The target was large ribosomal subunit protein uL5 from Mesomycoplasma hyopneumoniae: MIELEKHYYEKVFGQLKAHFNFKSPSQVPKITKVVVNMTAGNQSSNAKAIEAVLEDLAKITGQKAYKTVAKKSLATWKLRQGMPMGGKVTLRRQQMWNFLAKVLHIAIPRVRDFRGLSPKSFDGNGNFALGFKESIVFPEITFDKISKIRGLDVIIVTSARNDQEGFKLLELLGFPFAKKV

The starting design was a 66-residue minibinder: GENYTEEELIYFWIQLNILRRDFFERKRREGELSDEEIEREFEREFGEEKRELKRLFRELRERERQ

The two are predicted to dock like this:
Amino acid sequence: MIELEKHYYEKVFGQLKAHFNFKSPSQVPKITKVVVNMTAGNQSSNAKAIEAVLEDLAKITGQKAYKTVAKKSLATWKLRQGMPMGGKVTLRRQQMWNFLAKVLHIAIPRVRDFRGLSPKSFDGNGNFALGFKESIVFPEITFDKISKIRGLDVIIVTSARNDQEGFKLLELLGFPFAKKV
Amino acid sequence: GENYTEEELIYFWIQLNILRRDFFERKRREGELSDEEIEREFEREFGEEKRELKRLFRELRERERQ
């Protein structure tokens, strides 16, 4: 069990239970999975660019990546959603915790002009999204060996019932949220 | 109605976040607005999509509980 996961079970779990006055262990929010996405953007029709995206994702996460293809558009969406392709990885259990520790202790500290994570990046249901403009914040990606520096999006899916529970979960795990004025 | 999978909703959410970052980067480059003003403009332009996505995630969780 890595240190971040150990911290959750030994400390954060009890803090959440006390803070929200949960009556049952099953009510205490946890991180259920992490989805990591990288888009090829304007290179989506280029098969070599897609393979580079899949290779970079596999390096960053330690797990095989799969192509993303949007099958539908959202009815109210003003922008087309069916064109951009890329890759994604869904992380669970040990690989999830290893990746989250890397995000907290390596990637975030490498972000230029980091102003804190925005609490507004919750989805209304306790799930959180953060993005990195440059994949080179991850140590597995070296500037001299990549064809293009791409952005990376990380979706933290939780069992939280609302954004307040999700926020407290991530805050207690050490996620550096921006200070409200 | 539309029955989106969780994967599809996560994809849309990622696209909205990419759009938001690009919007902020462009507006900051123009130099006329504070970050708070840019956030308000983004909400005016894309708030409907954001609220729709939140609603769809809520509906998905309700369906999975049945």
């Amino acid at each position: 069990m890595i240190e971040l996961e150990k911290h959750y079970y030994e400390k954060v779990f009890g803090q959440l239970k006390a803070h929200f006055n949960f009556k049952s262990p099953s009510q205490v929010p946890k991180i259920t999975k992490v989805v990591v996405n990288m888009t090829a953007g304007n290179q989506s029709s280029n098969a070599k660019a897609i393979e580079a995206v899949l290779e970079d994702l596999a390096k960053i996460t330690g797990q095989k990546a799969y192509k993303t293809v949007a099958k539908k558009s959202l009815a109210t969406w003003k922008l087309r959603q069916g064109m951009p392709m890329g890759g994604k990885v869904t992380l669970r259990r040990q690989q999830m915790w290893n990746f989250l520790a890397k995000v907290l202790h390596i990637a975030i500290p490498r972000v230029r002009d980091f102003r804190g994570l925005s609490p507004k990046s919750f989805d209304g249901n306790g799930n959180f999204a953060l993005g990195f403009k440059e994949s080179i914040v991850f140590p597995e990606i070296t500037f001299d060996k990549i064809s293009k520096i791409r952005g990376l999006d990380v979706i933290i899916v939780t069992s939280a019932r609302n954004d307040q529970e999700g926020f407290k979960l991530l805050e207690l795990l050490g996620f550096p949220f921006a200070k409200k004025v | 109605g539309e029955n989106y999978t969780e994967e599809e909703l996560i994809y849309f959410w990622i696209q909205l976040n990419i759009l938001r970052r690009d919007f902020f980067e462009r507006k900051r480059r123009e130099g006329e607005l504070s970050d708070e003003e840019i956030e308000r403009e983004f909400e005016r332009e894309f708030g409907e999509e954001k609220r729709e996505l939140k609603r769809l995630f809520r509906e998905l969780r309700e369906r999975e509980r049945q």

The binder's two helices lay across a site comprising strand residues (V35, N37, D153, I155), the region around W77 and L79, and a loop containing D123 and N125. The target's K33, K88 and R115 provided positive charges. All structures and binding effects were predicted computationally, and none was measured. Each design was made from, and compared with, the best so far, termed the incumbent.

## Design 1: F12T/E45W/F57Y

Binder F12 contacted the target's K72, S73 and L74, E45 formed a backbone hydrogen bond with K78, and F57 lay against D123. The binder bearing F12T/E45W/F57Y was predicted to bind about as well as the incumbent and was not retained. T12 met target W77 instead, and Y57 met N125 and N127. W45 kept the backbone bond, which needs no particular side chain.

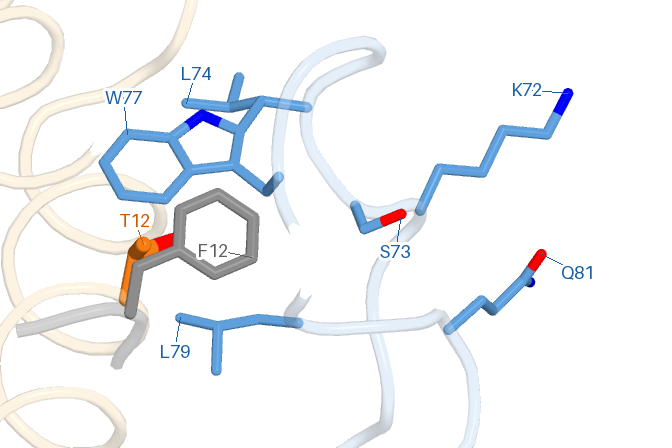
F12T near target K72, S73, L74 and W77, with the old side chain gray, the new one orange and target residues blue. These views use one predicted model apiece and draw its polar contacts as dashes; only those that persist from model to model count as bonds in the text.

## Design 2: I14K/L16V

Binder I14 rested against the target's N37, D153 and I155, and L16 against W77. I14K/L16V was expected to weaken binding greatly and was discarded. No reliable complex was obtained. Burying a lysine may have been costly despite the nearby D153, and valine is both shorter than leucine and less suited to a helix.

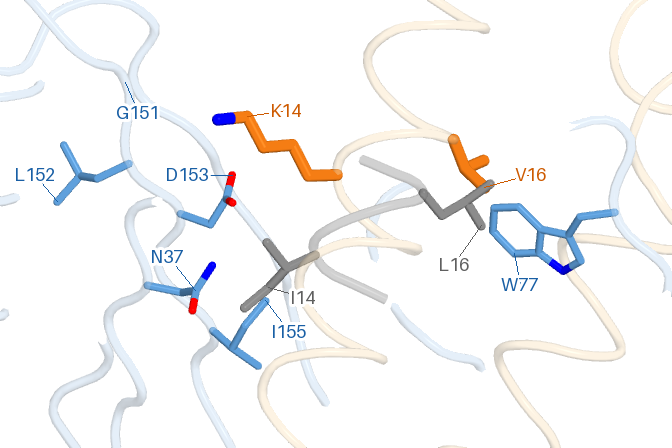
I14K/L16V with target N37, W77, D153 and I155.

## Design 3: Y11L/L16F

Binder Y11 touched target A70 and hydrogen-bonded to the P84 backbone, while L16 contacted W77. The model suggested that Y11L/L16F left recognition essentially unaffected, and the incumbent stood. L11 met target M83, and F16 only grazed L79. New nonpolar contacts, including binder I14 with M83, may have offset the lost hydrogen bond.

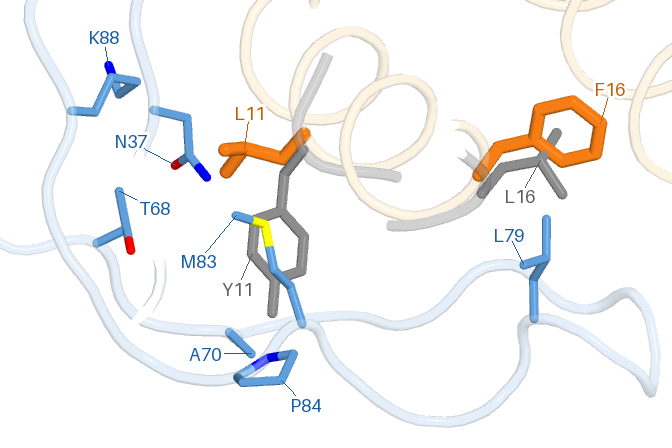
Y11L/L16F with target A70, L79, M83 and P84.

## Design 4: Q15A/L16N/R21K

Binder Q15 lightly touched the target's W77 and P84, L16 contacted W77, and R21 formed a salt bridge with D153. The binder carrying Q15A/L16N/R21K fell far short of the incumbent in predicted binding and was dropped. Its placement on the target was uncertain. Position 16 may need a sizeable nonpolar residue, consistent with the valine and phenylalanine designs, but the shorter reach of K21 toward D153 could also have mattered.

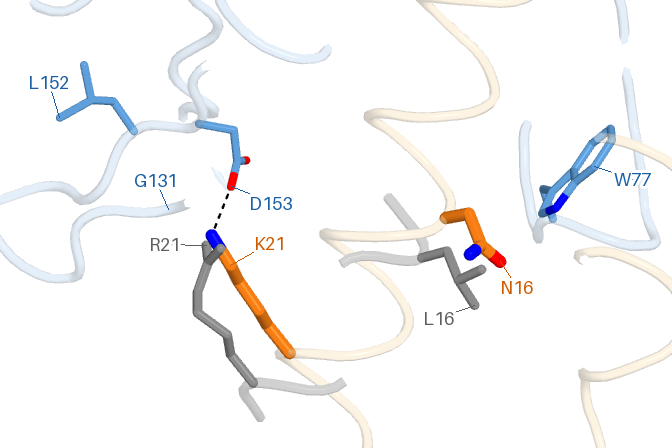
R21K and L16N with target W77, G131, L152 and D153.

## Design 5: E39Q/R61K

Binder E39 grazed target K120, and R61 hydrogen-bonded to N127 and the backbones of N125, T158 and A160. The E39Q/R61K variant was predicted to be a stronger binder and became the incumbent. Q39 had no persistent contact. K61 kept the backbone bonds and lay against N125, but lacked the N127 bond. Lysine's compact amine may fit well among these carbonyls, although neither mutation was tested alone.

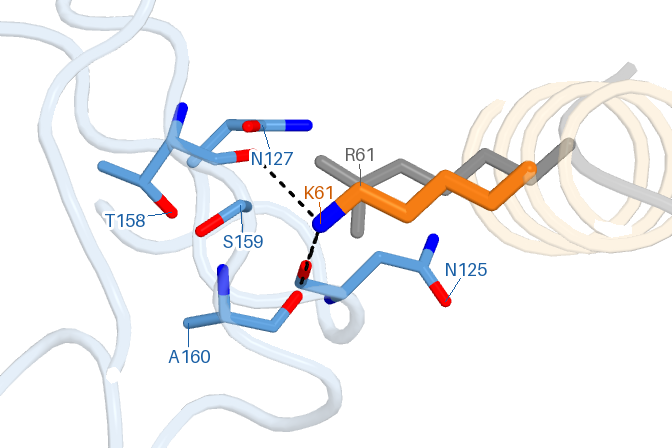
R61K with target N125, N127, T158 and A160.

## Design 6: Q15F/E49Q/F57M

In the new incumbent, Q15 contacted target M83, E49 contacted T76, and F57 skimmed D123, N125 and N127. With Q15F/E49Q/F57M, the complex was computed to be more stable, and all three mutations were carried forward. F15 spanned the target's L79, M83 and P84, Q49 met W77, and M57 remained peripheral. Binder K61 also gained a hydrogen bond to N127. Covering a nonpolar patch with an aromatic ring was a plausible, though not isolated, source of the gain.

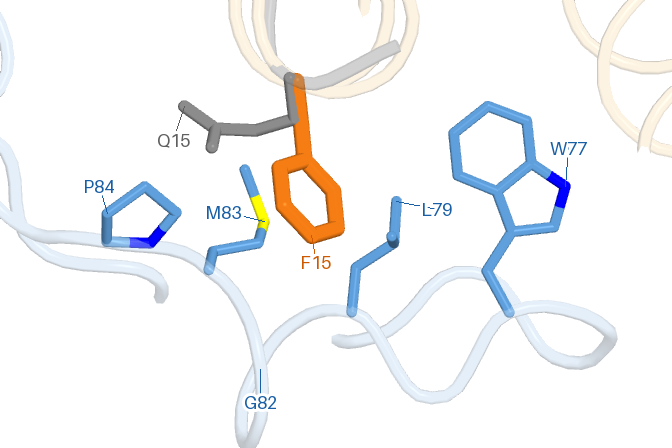
Q15F with target L79, M83 and P84.

## Design 7: Y11E/K54R

Binder Y11 lay against the target's T68 and M83 and bonded to the P84 backbone. K54 contacted D123 and G124, with a backbone hydrogen bond to N125. The binder bearing Y11E/K54R was predicted to bind better than the incumbent and replaced it. E11 contacted target T68, V69 and A70, hydrogen-bonding to the backbones of the last two, while R54 kept the G124 and N125 interactions. A carboxylate can accept bonds from backbone amides, which may have helped in this lysine-rich region.

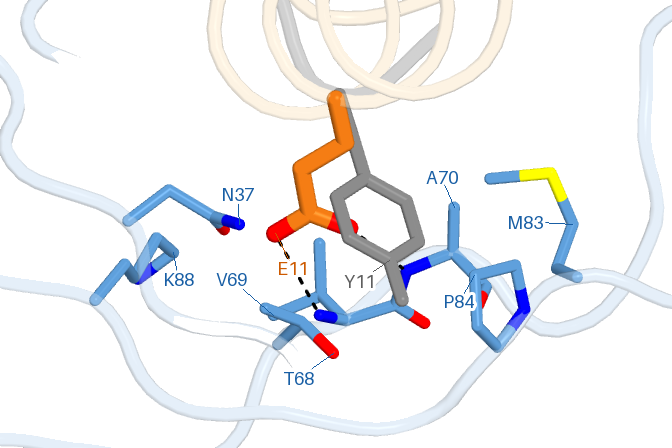
Y11E with target T68, V69, A70, M83 and P84.

## Design 8: F12L/E52L

Binder F12 contacted the target's A70, S73, L74, W77 and M83, and E52 hydrogen-bonded to T76. F12L/E52L was expected to leave binding about the same and was not adopted. Both leucines settled against target W77, while binder E11 lost its hold on A70. Nonpolar contact with the indole may have compensated for the losses.

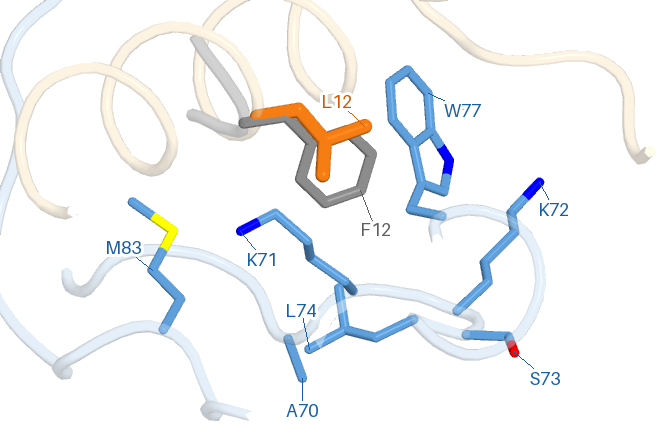
F12L with target A70, S73, L74, W77 and M83.

## Design 9: E11R/F12Y/L56V

Binder E11 bonded to the target's V69 and A70 backbones, F12 lay among A70, S73, L74, W77 and M83, and L56 touched L74. The model suggested that E11R/F12Y/L56V hindered recognition, so the incumbent was kept. R11 retained only a backbone bond to V69, Y12 only the L74 and W77 contacts, and V56 moved to W77. A positive charge near target K88 may have been unfavorable, but the other mutations could have contributed.

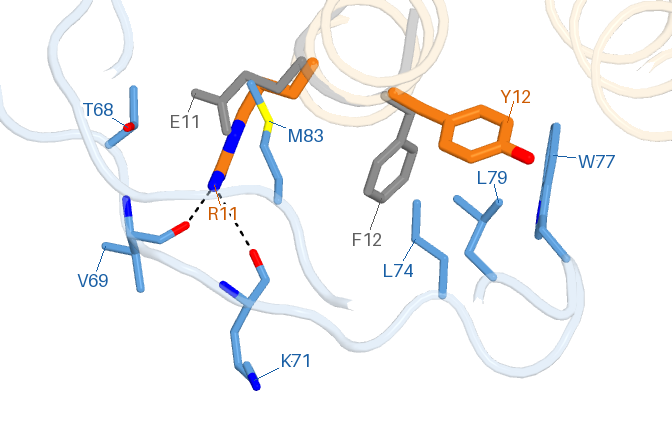
E11R and F12Y with target T68, V69, L74, W77 and M83.

## Design 10: E52L/M57W

Binder E52 hydrogen-bonded to target T76, and M57 loosely touched D123, N125 and N127. The binder carrying E52L/M57W underperformed the incumbent by a wide margin in predicted binding and was discarded. L52 merely brushed T76, W57 lay against N125 and V157, and binder E7 lost contacts with V69 and K88. Because E52L was tolerated in design 8, suspicion fell on tryptophan, which may be too bulky where phenylalanine, tyrosine and methionine had fitted.

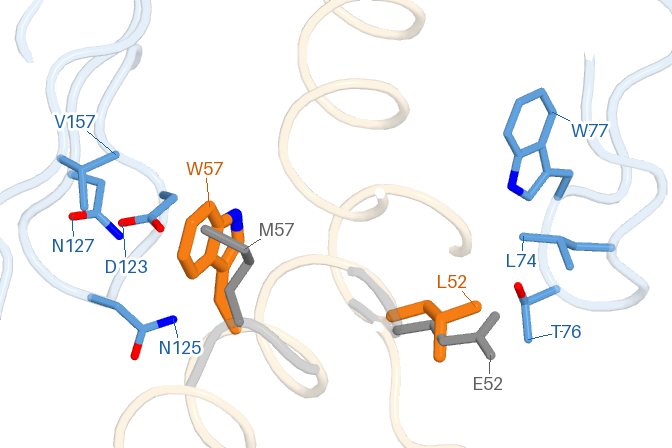
E52L/M57W with target T76, W77, N125 and V157.

## Design 11: E7Q/I10T

Binder E7 touched target V69 and formed a salt bridge with K88, while I10 rested on V35 and I155. The E7Q/I10T variant was predicted to be a much weaker binder and was not retained. Q7 stayed beside V69 and K88 without the salt bridge, and T10 hardly reached V35. Losing both a charge pair and nonpolar contact with the strands probably explained the drop, in unknown proportions.

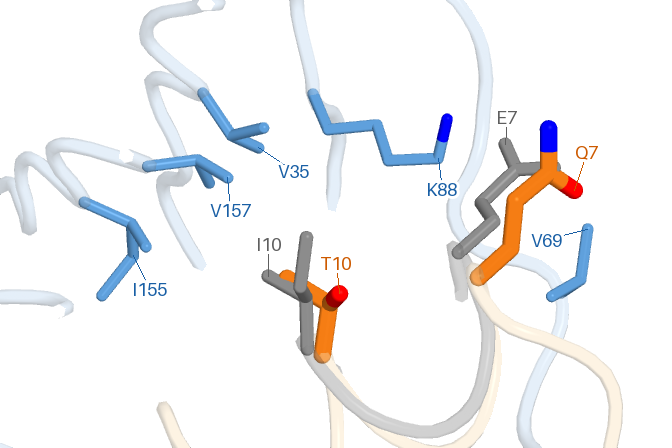
E7Q/I10T with target V35, V69, K88 and I155.

## Design 12: W13A/E52L

Binder W13 contacted the target's D123, N127, F128, A129 and I155, and E52 bonded to T76. With W13A/E52L, the complex was computed to be more stable, and this design became the incumbent. A13 only grazed I155, and L52 met W77. Binder I10, I14 and N17 gained contacts with V157, M83 and A129, respectively, while E11 left T68 and paired with K88. Removing the large ring may have let the first helix settle closer to the strands, although W13A was never tested without E52L.

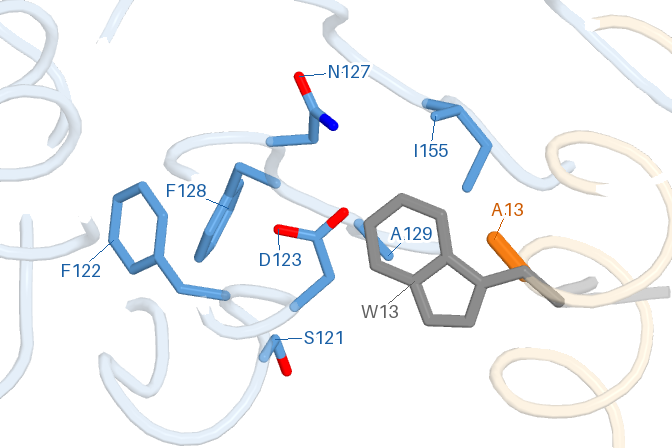
W13A with target D123, N127, F128, A129 and I155.

## Design 13: D22E/D35E

Binder D22 had no lasting target contact, and D35 formed a salt bridge with R115. The binder bearing D22E/D35E was predicted to bind about as well as the incumbent, which was kept. E22 remained off the interface and E35 preserved the bridge, suggesting that either acid could reach target R115.

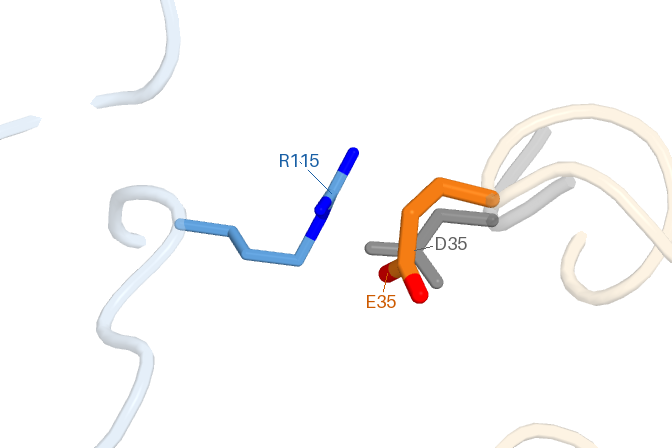
D35E with target R115.

## Design 14: E11I/R20S

Binder E11 formed a salt bridge with target K88, and R20 lightly touched S118 and S121. E11I/R20S was expected to weaken binding and was dropped. I11 only skimmed V69, M83 and K88, and S20 made no consistent contact. The lost charge pair was a plausible cause, since leucine had been tolerated here only in place of uncharged tyrosine, but R20S could have contributed.

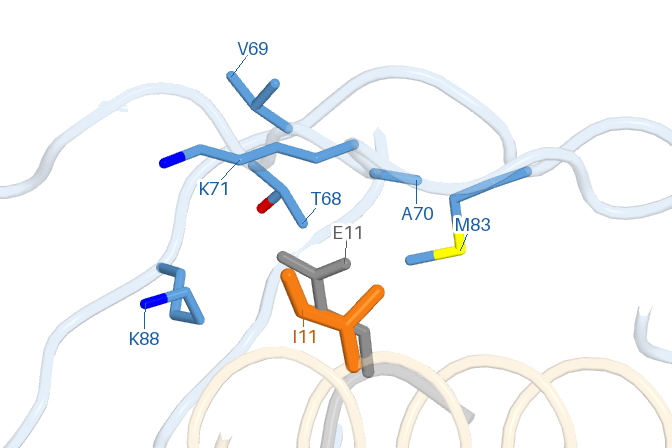
E11I with target V69, M83 and K88.

## Design 15: L9G/E64Q

Neither L9 nor E64 of the binder made a persistent target contact. The model suggested that L9G/E64Q had little effect on recognition, and the incumbent stood. Both new residues also stayed clear of the target, which probably explained the tolerance, even of helix-destabilizing glycine.

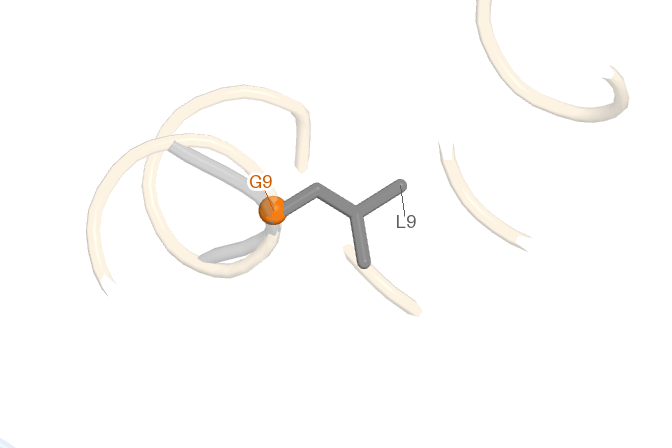
L9G, with no target residue close enough to be drawn.

## Final design and target preferences

The best overall was design 12, which carried Y11E/W13A/Q15F/E39Q/E49Q/E52L/K54R/F57M/R61K. Its interface was modelled with confidence, and its predicted binding was far better than that of the start.

Final sequence: GENYTEEELIEFAIFLNILRRDFFERKRREGELSDEEIQREFEREFGEQKRLLRRLMRELKERERQ

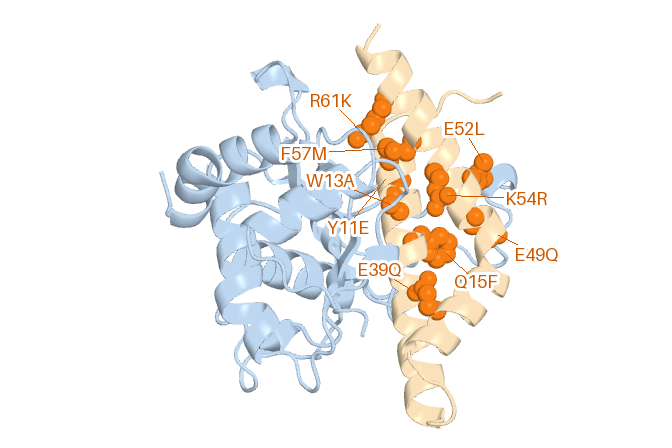
The final complex, with the target pale blue, the binder pale orange and side chains differing from the start as orange spheres.

Because mutations were tested in groups, individual preferences remained inferences. The predictions favored a nonpolar center, with binder I10 and I14 against the strands around target I155, F15 over L79 and M83, and F12 and L52 against W77. They also favored a small residue at binder position 13 and a sizeable nonpolar one at 16.

Around this center, the best design placed acids at binder positions 6, 7, 11, 25, 35 and 48, facing the target's K33, K88, K133, R115 and K78. Binder N17 and R21 engaged target D153, and K61 bonded to the backbones of N125, T158 and A160. The predictions argued against polar or charged residues at binder positions 10 and 14, short ones at 16, removal of the acids facing K88, and tryptophan at 57.